# Fitting a nanobody to an ester cyclase

The surface covered by this nanobody, on an ester cyclase from Streptosporangiaceae, was a stretch of threonine-rich strands bordered by loops and the end of a helix. It was largely polar, with proline and leucine side chains offering small nonpolar footholds.

Target sequence: MSDLWAVKRQLADALNEHNLEAVLEVFSPDAVLVSPFGVAEGHEQIGWMYEQVFRSFPDFQLIVWYEATACDAPMMVEWTATGTHLGPILLPDGREMEATNRPVTFRGTCASFVEDGKIKTHREYFDQLELYTQLGLGLAEVAS

Starting nanobody: EVQLVESGGGLVQAGGSLRLSCVASGIDIDDASMAWYRQPPGNERDWVATINPYRTIYADSVKGRFTVSRDNAKNTLYLQMNSLEPEDTATYYCWDPLNKIWGQGTLVTVSS

Every structure and binding effect described here came from computation rather than measurement. Residues are numbered sequentially along each chain, not by an antibody scheme.

At the start, the binder's second binding loop, CDR2, lay against target Asn16, Glu17, His18, Pro58 and Asp59. Its CDR3 covered target Thr80, Thr82, Pro103 and Thr105, while its framework reached target Thr84, Leu86, Asn101 and Pro103. A script chose changes to the binder, and each candidate was built from and compared with the incumbent, the best design so far.

## 1. Tyr54→Trp and Lys100→Asn

Engineered into the starting design, Tyr54→Trp and Lys100→Asn greatly loosened predicted binding. In CDR2, tryptophan kept tyrosine's contacts with target Asn16 and Glu17 and added Gln61. In CDR3, the shorter asparagine only grazed target Thr105, where lysine had rested. Binder Trp102 also met target Pro103, but the added contacts did not rescue the pair.

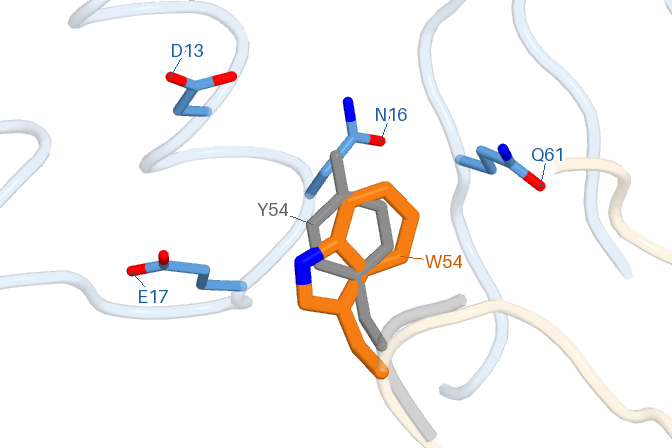
Tyr54→Trp, with the old side chain in gray, the new one in orange, and target residues including Asn16, Glu17 and Gln61 in blue. Dashes in these pictures mark polar contacts in a single prediction; the text follows the consensus of the predictions, so the two can differ.

## 2. Asp31→Ile and Asn52→Asp

With Asp31→Ile and Asn52→Asp, the modelled interaction lost much of its strength. Binder Asp31, in CDR1, had only brushed target Gln61, and binder Asn52, in CDR2, had lightly touched target Asp59 and Gln61. The candidate could not be placed reliably on the target. Repulsion between the new aspartate and target Asp59 was plausible, but remained conjecture.

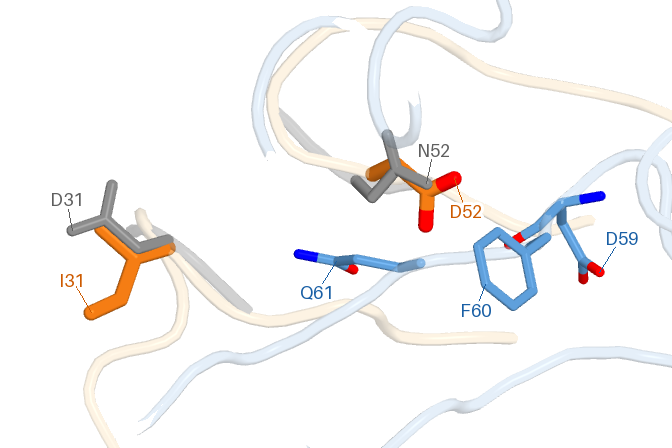
Asp31→Ile and Asn52→Asp, laid onto the earlier design's pose beside target Asp59, Phe60 and Gln61.

## 3. Pro53→Thr and Ile57→Trp

For the candidate carrying Pro53→Thr and Ile57→Trp, both in CDR2, predicted affinity declined steeply. The proline had made little contact with target Gln61, while the isoleucine had sat against target Pro58 and Asp59. No trustworthy binding arrangement emerged, so contacts could not show whether added bulk or an altered loop shape was responsible.

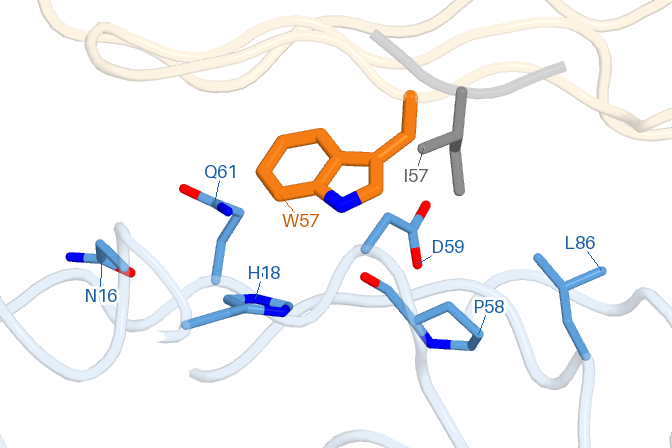
Ile57→Trp with target residues including Pro58, Asp59 and Leu86.

## 4. Pro97→Leu

What Pro97→Leu produced was much tighter predicted binding. This CDR3 position kept its contact with target Thr82 and its backbone hydrogen bond to target Thr105, and now also covered target Gly83. Glycine has no side chain, so leucine's longer reach may have filled space left open above it.

Elsewhere, binder Asn52 gained a hydrogen bond to the backbone of target Asp59, and binder Tyr54 traded target Glu17 for Gln61. This candidate became the incumbent.

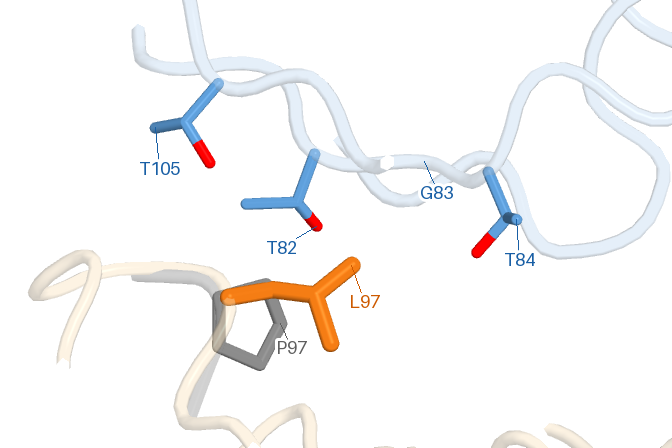
Pro97→Leu with target Thr82, Gly83, Thr84 and Thr105.

## 5. Ile57→Val

The Ile57→Val candidate behaved as a weaker binder in the predictions. Valine touched target Pro58 and Asp59 just as isoleucine had, so no lost partner explained the decline. Being one carbon smaller, it may have fitted less snugly. Isoleucine stayed.

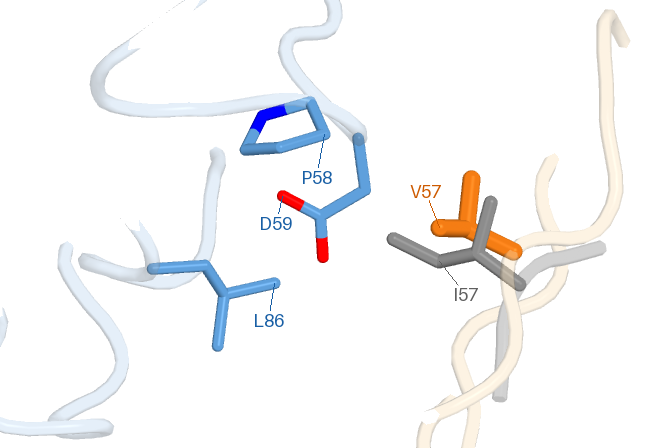
Ile57→Val with target Pro58, Asp59 and Leu86.

## 6. Ser33→Arg and Leu97→Trp

Introduced into the incumbent, Ser33→Arg and Leu97→Trp sharply loosened computed binding. The CDR1 serine had hardly reached target Gln61 and Thr82, whereas arginine hydrogen-bonded to Gln61 and lay against it and target Ile63. Tryptophan kept leucine's contacts and added target Pro103. These gains did not account for the result, though two bulky replacements might have been hard to accommodate. Neither was kept.

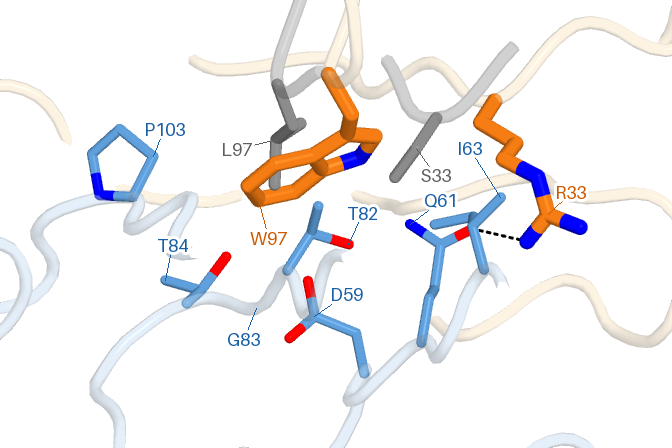
Ser33→Arg and Leu97→Trp with target residues including Gln61, Ile63, Thr82, Gly83 and Pro103.

## 7. Tyr54→Trp

With Tyr54→Trp alone, the predicted interaction lost strength against the incumbent. Tryptophan retained target Asn16 and Gln61 and added Glu17, while binder Trp47 picked up target Asn101. The contacts gave no clear reason for the loss, but tyrosine's smaller ring and hydroxyl may have suited this polar patch better.

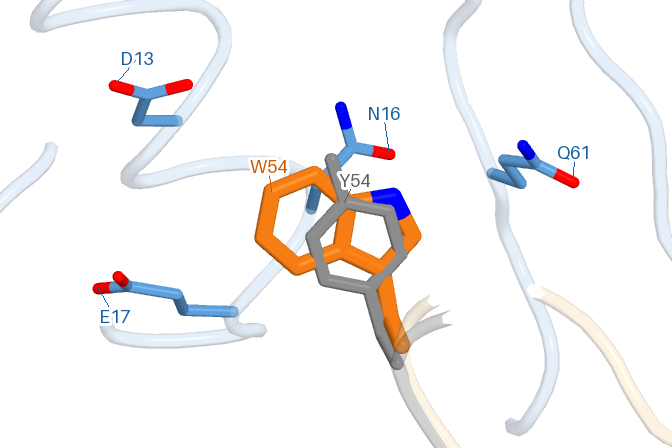
Tyr54→Trp with target Asp13, Asn16, Glu17 and Gln61.

## 8. Ser33→Pro and Pro53→Asn

For Ser33→Pro with Pro53→Asn, predicted affinity improved. The new proline settled against target Thr82, which serine had only skimmed, while binder position 53 remained at the fringe of target Gln61. Proline's compact ring may have added nonpolar contact and steadied CDR1, although neither change was tested alone. Both were carried forward.

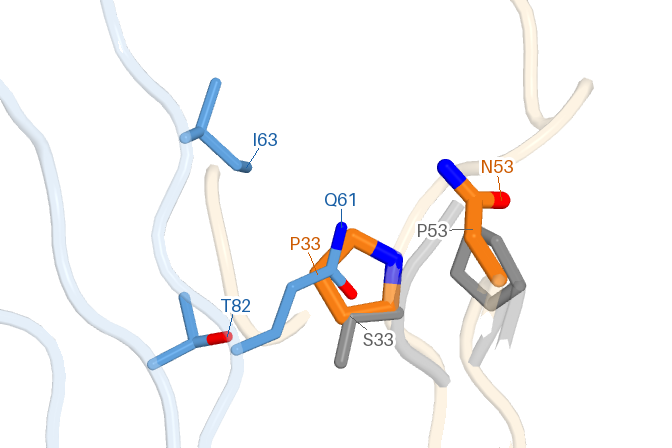
Ser33→Pro and Pro53→Asn with target Gln61, Ile63 and Thr82.

## 9. Asn52→Arg

Asn52→Arg produced far weaker modelled binding. Asparagine had bonded to the backbone of target Asp59 and leaned on target Gln61. Arginine kept both, adding hydrogen bonds to target His18 and the backbones of target Asn16 and Phe60, along with wider packing.

Its neighbors lost contacts, however. Binder Tyr54 came away from target Asn16 and Gln61, and binder Arg55 lost its bond to the Asn16 backbone. The long side chain seemed to compete for a site already occupied, and it was dropped.

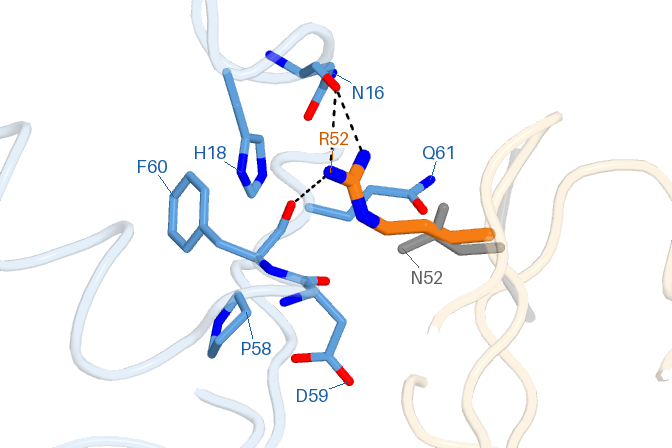
Asn52→Arg with target residues including Asn16, His18, Asp59, Phe60 and Gln61.

## 10. Asp31→Glu and Ile57→Phe

The candidate with Asp31→Glu and Ile57→Phe was predicted to be a severely compromised binder. Glutamate, like aspartate, scarcely met target Gln61, and phenylalanine took over isoleucine's contacts with target Pro58 and Asp59. Binder Arg55 gained contact with target Glu17, but binder Asn52 lost its bond to the target backbone. The aromatic ring may have nudged CDR2 out of position, though its effect was not isolated.

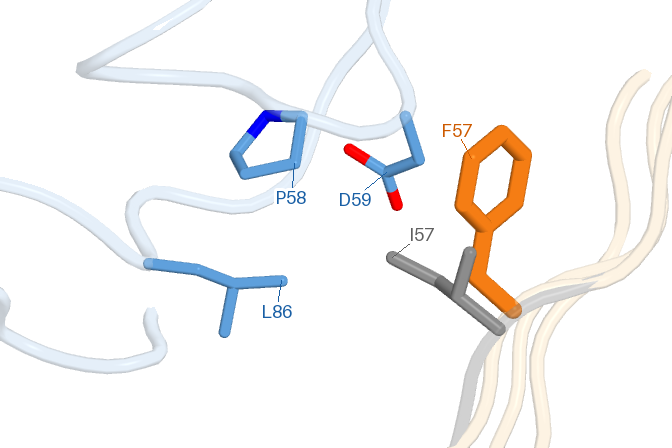
Ile57→Phe with target Pro58, Asp59 and Leu86.

## 11. Asn52→Leu and Leu97→Met

Built into the incumbent, Asn52→Leu and Leu97→Met greatly weakened predicted binding. Methionine reproduced the old contacts at position 97. Leucine at 52 touched target Asp59 and Gln61, but had no amide to bond with the Asp59 backbone.

Binder Arg55 also lost its bond to target Asn16 and its packing against target His18. Binder Tyr54 shifted from target Gln61 to Glu17, and binder Leu98 gained target Thr82. Disruption of CDR2's polar network seemed the likelier cause.

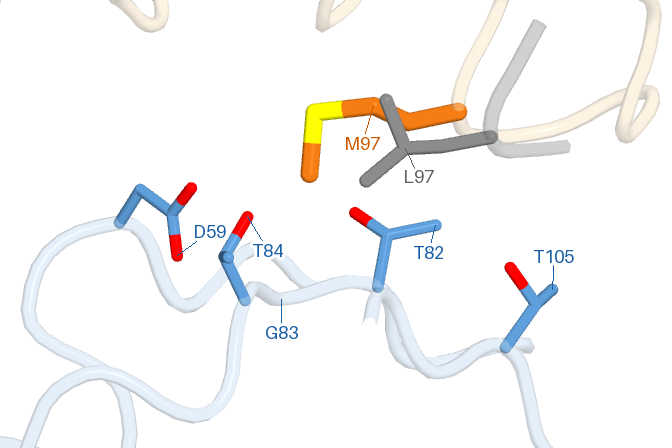
Leu97→Met with target residues including Thr82, Gly83 and Thr105.

## 12. Arg55→Thr

The computed interaction of the Arg55→Thr candidate was weaker than the incumbent's. This CDR2 arginine had lain against target His18, hydrogen-bonding to it and to the backbone of target Asn16. Threonine made only glancing contact with target Pro58 and Asp59, and was probably too short to reach arginine's partners.

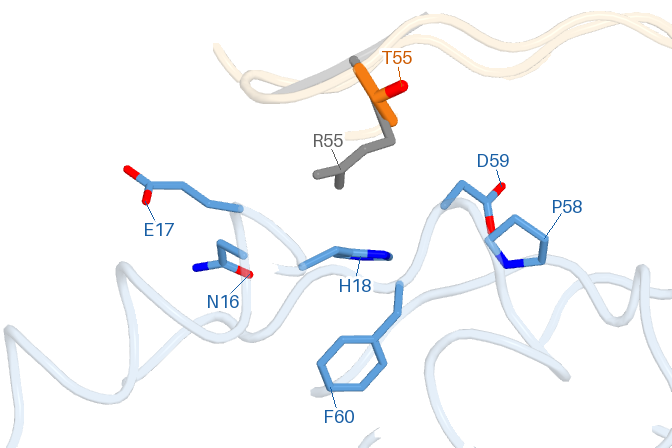
Arg55→Thr with target residues including Asn16, His18, Pro58 and Asp59.

## 13. Asn52→Asp and Tyr54→Ser

For Asn52→Asp with Tyr54→Ser, expected affinity fell sharply. Aspartate still rested on target Gln61 but lost the bond to the backbone of target Asp59. Unlike asparagine, its charged side chain cannot donate a hydrogen bond, and it may also have repelled Asp59. Serine gave up most of tyrosine's contact with target Asn16 and Gln61. A new bond from binder Arg55 to the backbone of target Pro58 did not compensate.

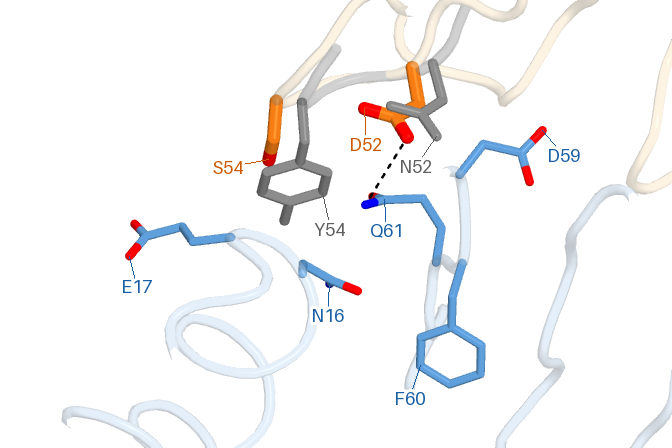
Asn52→Asp and Tyr54→Ser with target residues including Asn16, Asp59 and Gln61.

## 14. Thr50→Asn and Ile57→Trp

Together, Thr50→Asn and Ile57→Trp produced much weaker predicted binding. In CDR2, asparagine preserved threonine's hydrogen bonds to target Asp59 and Thr84 but lost its packing against Asp59. Tryptophan met the same target residues as isoleucine.

Binder Asn52 and Arg55 lost their bonds to the backbones of target Asp59 and Asn16, respectively. Binder Tyr54 again swapped target Gln61 for Glu17, and binder Leu98 gained target Thr82. As with phenylalanine, bulk at position 57 may have unsettled the loop.

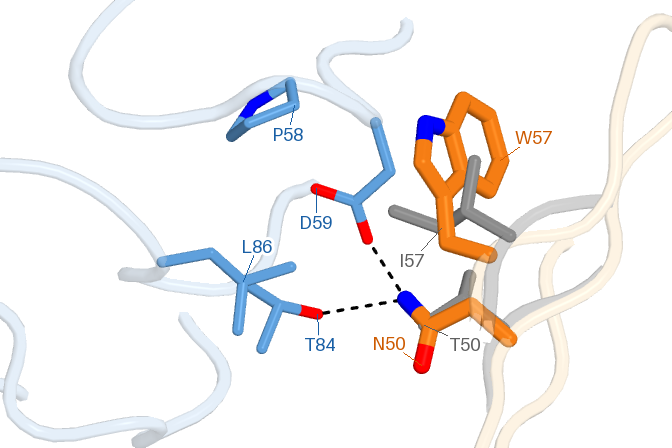
Thr50→Asn and Ile57→Trp with target Pro58, Asp59, Thr84 and Leu86.

## 15. Leu97→Phe and Lys100→Gln

The candidate with Leu97→Phe and Lys100→Gln behaved as an improved binder in the predictions. Phenylalanine kept leucine's contacts with target Thr82, Gly83 and Thr105 and extended to Pro103. Glutamine rested on target Thr105 as lysine had, while binder Leu98 left target Thr80.

Aromatic rings often sit well against glycine and proline, which may have helped. Yet tryptophan had reached the same residues in candidate 6, and glutamine's share could not be separated. Both changes entered the incumbent.

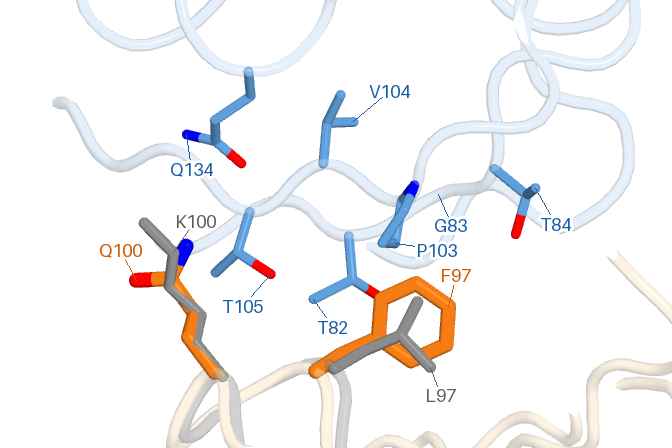
Leu97→Phe and Lys100→Gln with target residues including Thr82, Gly83, Pro103 and Thr105.

## 16. Arg55→Gln and Phe97→Gln

Engineered into the incumbent, Arg55→Gln and Phe97→Gln loosened modelled binding. Binder Gln55 still touched target His18 and bonded to the backbone of target Asn16, but lacked arginine's hydrogen bonds to His18 and the backbone of target Phe60. Binder Gln97 gave up target Gly83 and Pro103 and bonded to Thr84.

Among other shifts, binder Thr50 lost its own bond to target Thr84, and binder Tyr37 lost one to the backbone of target Asn101. Losses around either change could have explained the decline, and neither was kept.

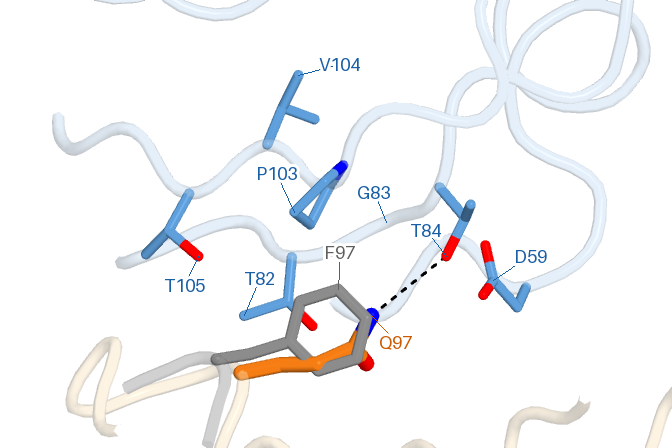
Phe97→Gln with target residues including Thr82, Gly83, Thr84 and Pro103.

## What this target wants from a binder

Candidate 15 was the best overall, combining Ser33→Pro, Pro53→Asn, Pro97→Phe (by way of leucine) and Lys100→Gln. It was predicted to bind far better than the start, with a confidently modelled interface.

Final nanobody: EVQLVESGGGLVQAGGSLRLSCVASGIDIDDAPMAWYRQPPGNERDWVATINNYRTIYADSVKGRFTVSRDNAKNTLYLQMNSLEPEDTATYYCWDFLNQIWGQGTLVTVSS

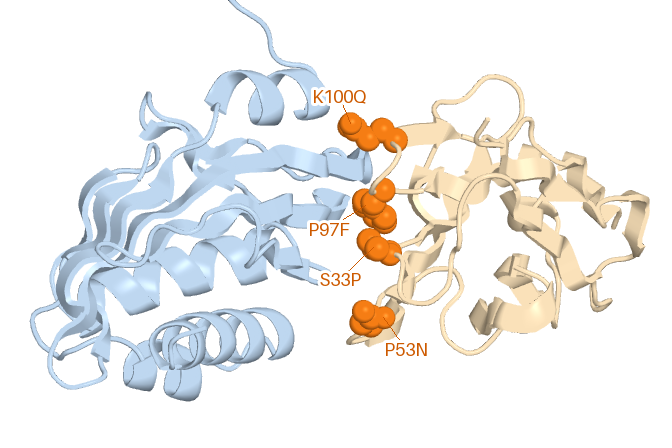
The final complex, with the target in pale blue, the binder in pale orange, and side chains that differ from the start as orange spheres.

On the target's polar side, the predictions favored preserving the binder's CDR2 network. That meant Thr50 bonding to target Asp59 and Thr84, a small neutral amide at 52 for the target backbone, and tyrosine at 54 against target Asn16 and Gln61. It also meant arginine's reach from 55 to target His18, and a medium, branched isoleucine at 57 on target Pro58.

Over the strands, they favored a hydrophobic side chain at binder 97 covering target Thr82 and Gly83. Leucine helped alone, and phenylalanine did better alongside Gln100. Compact Pro33 was favored together with Asn53. Binder Tyr37, Asp46, Trp47, Trp95 and Leu98 also carried contacts, but were never varied.

The predictions disfavored shortening binder 55 or 57, enlarging 54 to tryptophan, and placing arginine at 52. Aromatics at 57 and aspartate or leucine at 52 also fared poorly, though only in paired changes. Extra contacts alone were an unreliable guide, especially when they came at the cost of existing hydrogen bonds to the target's backbone.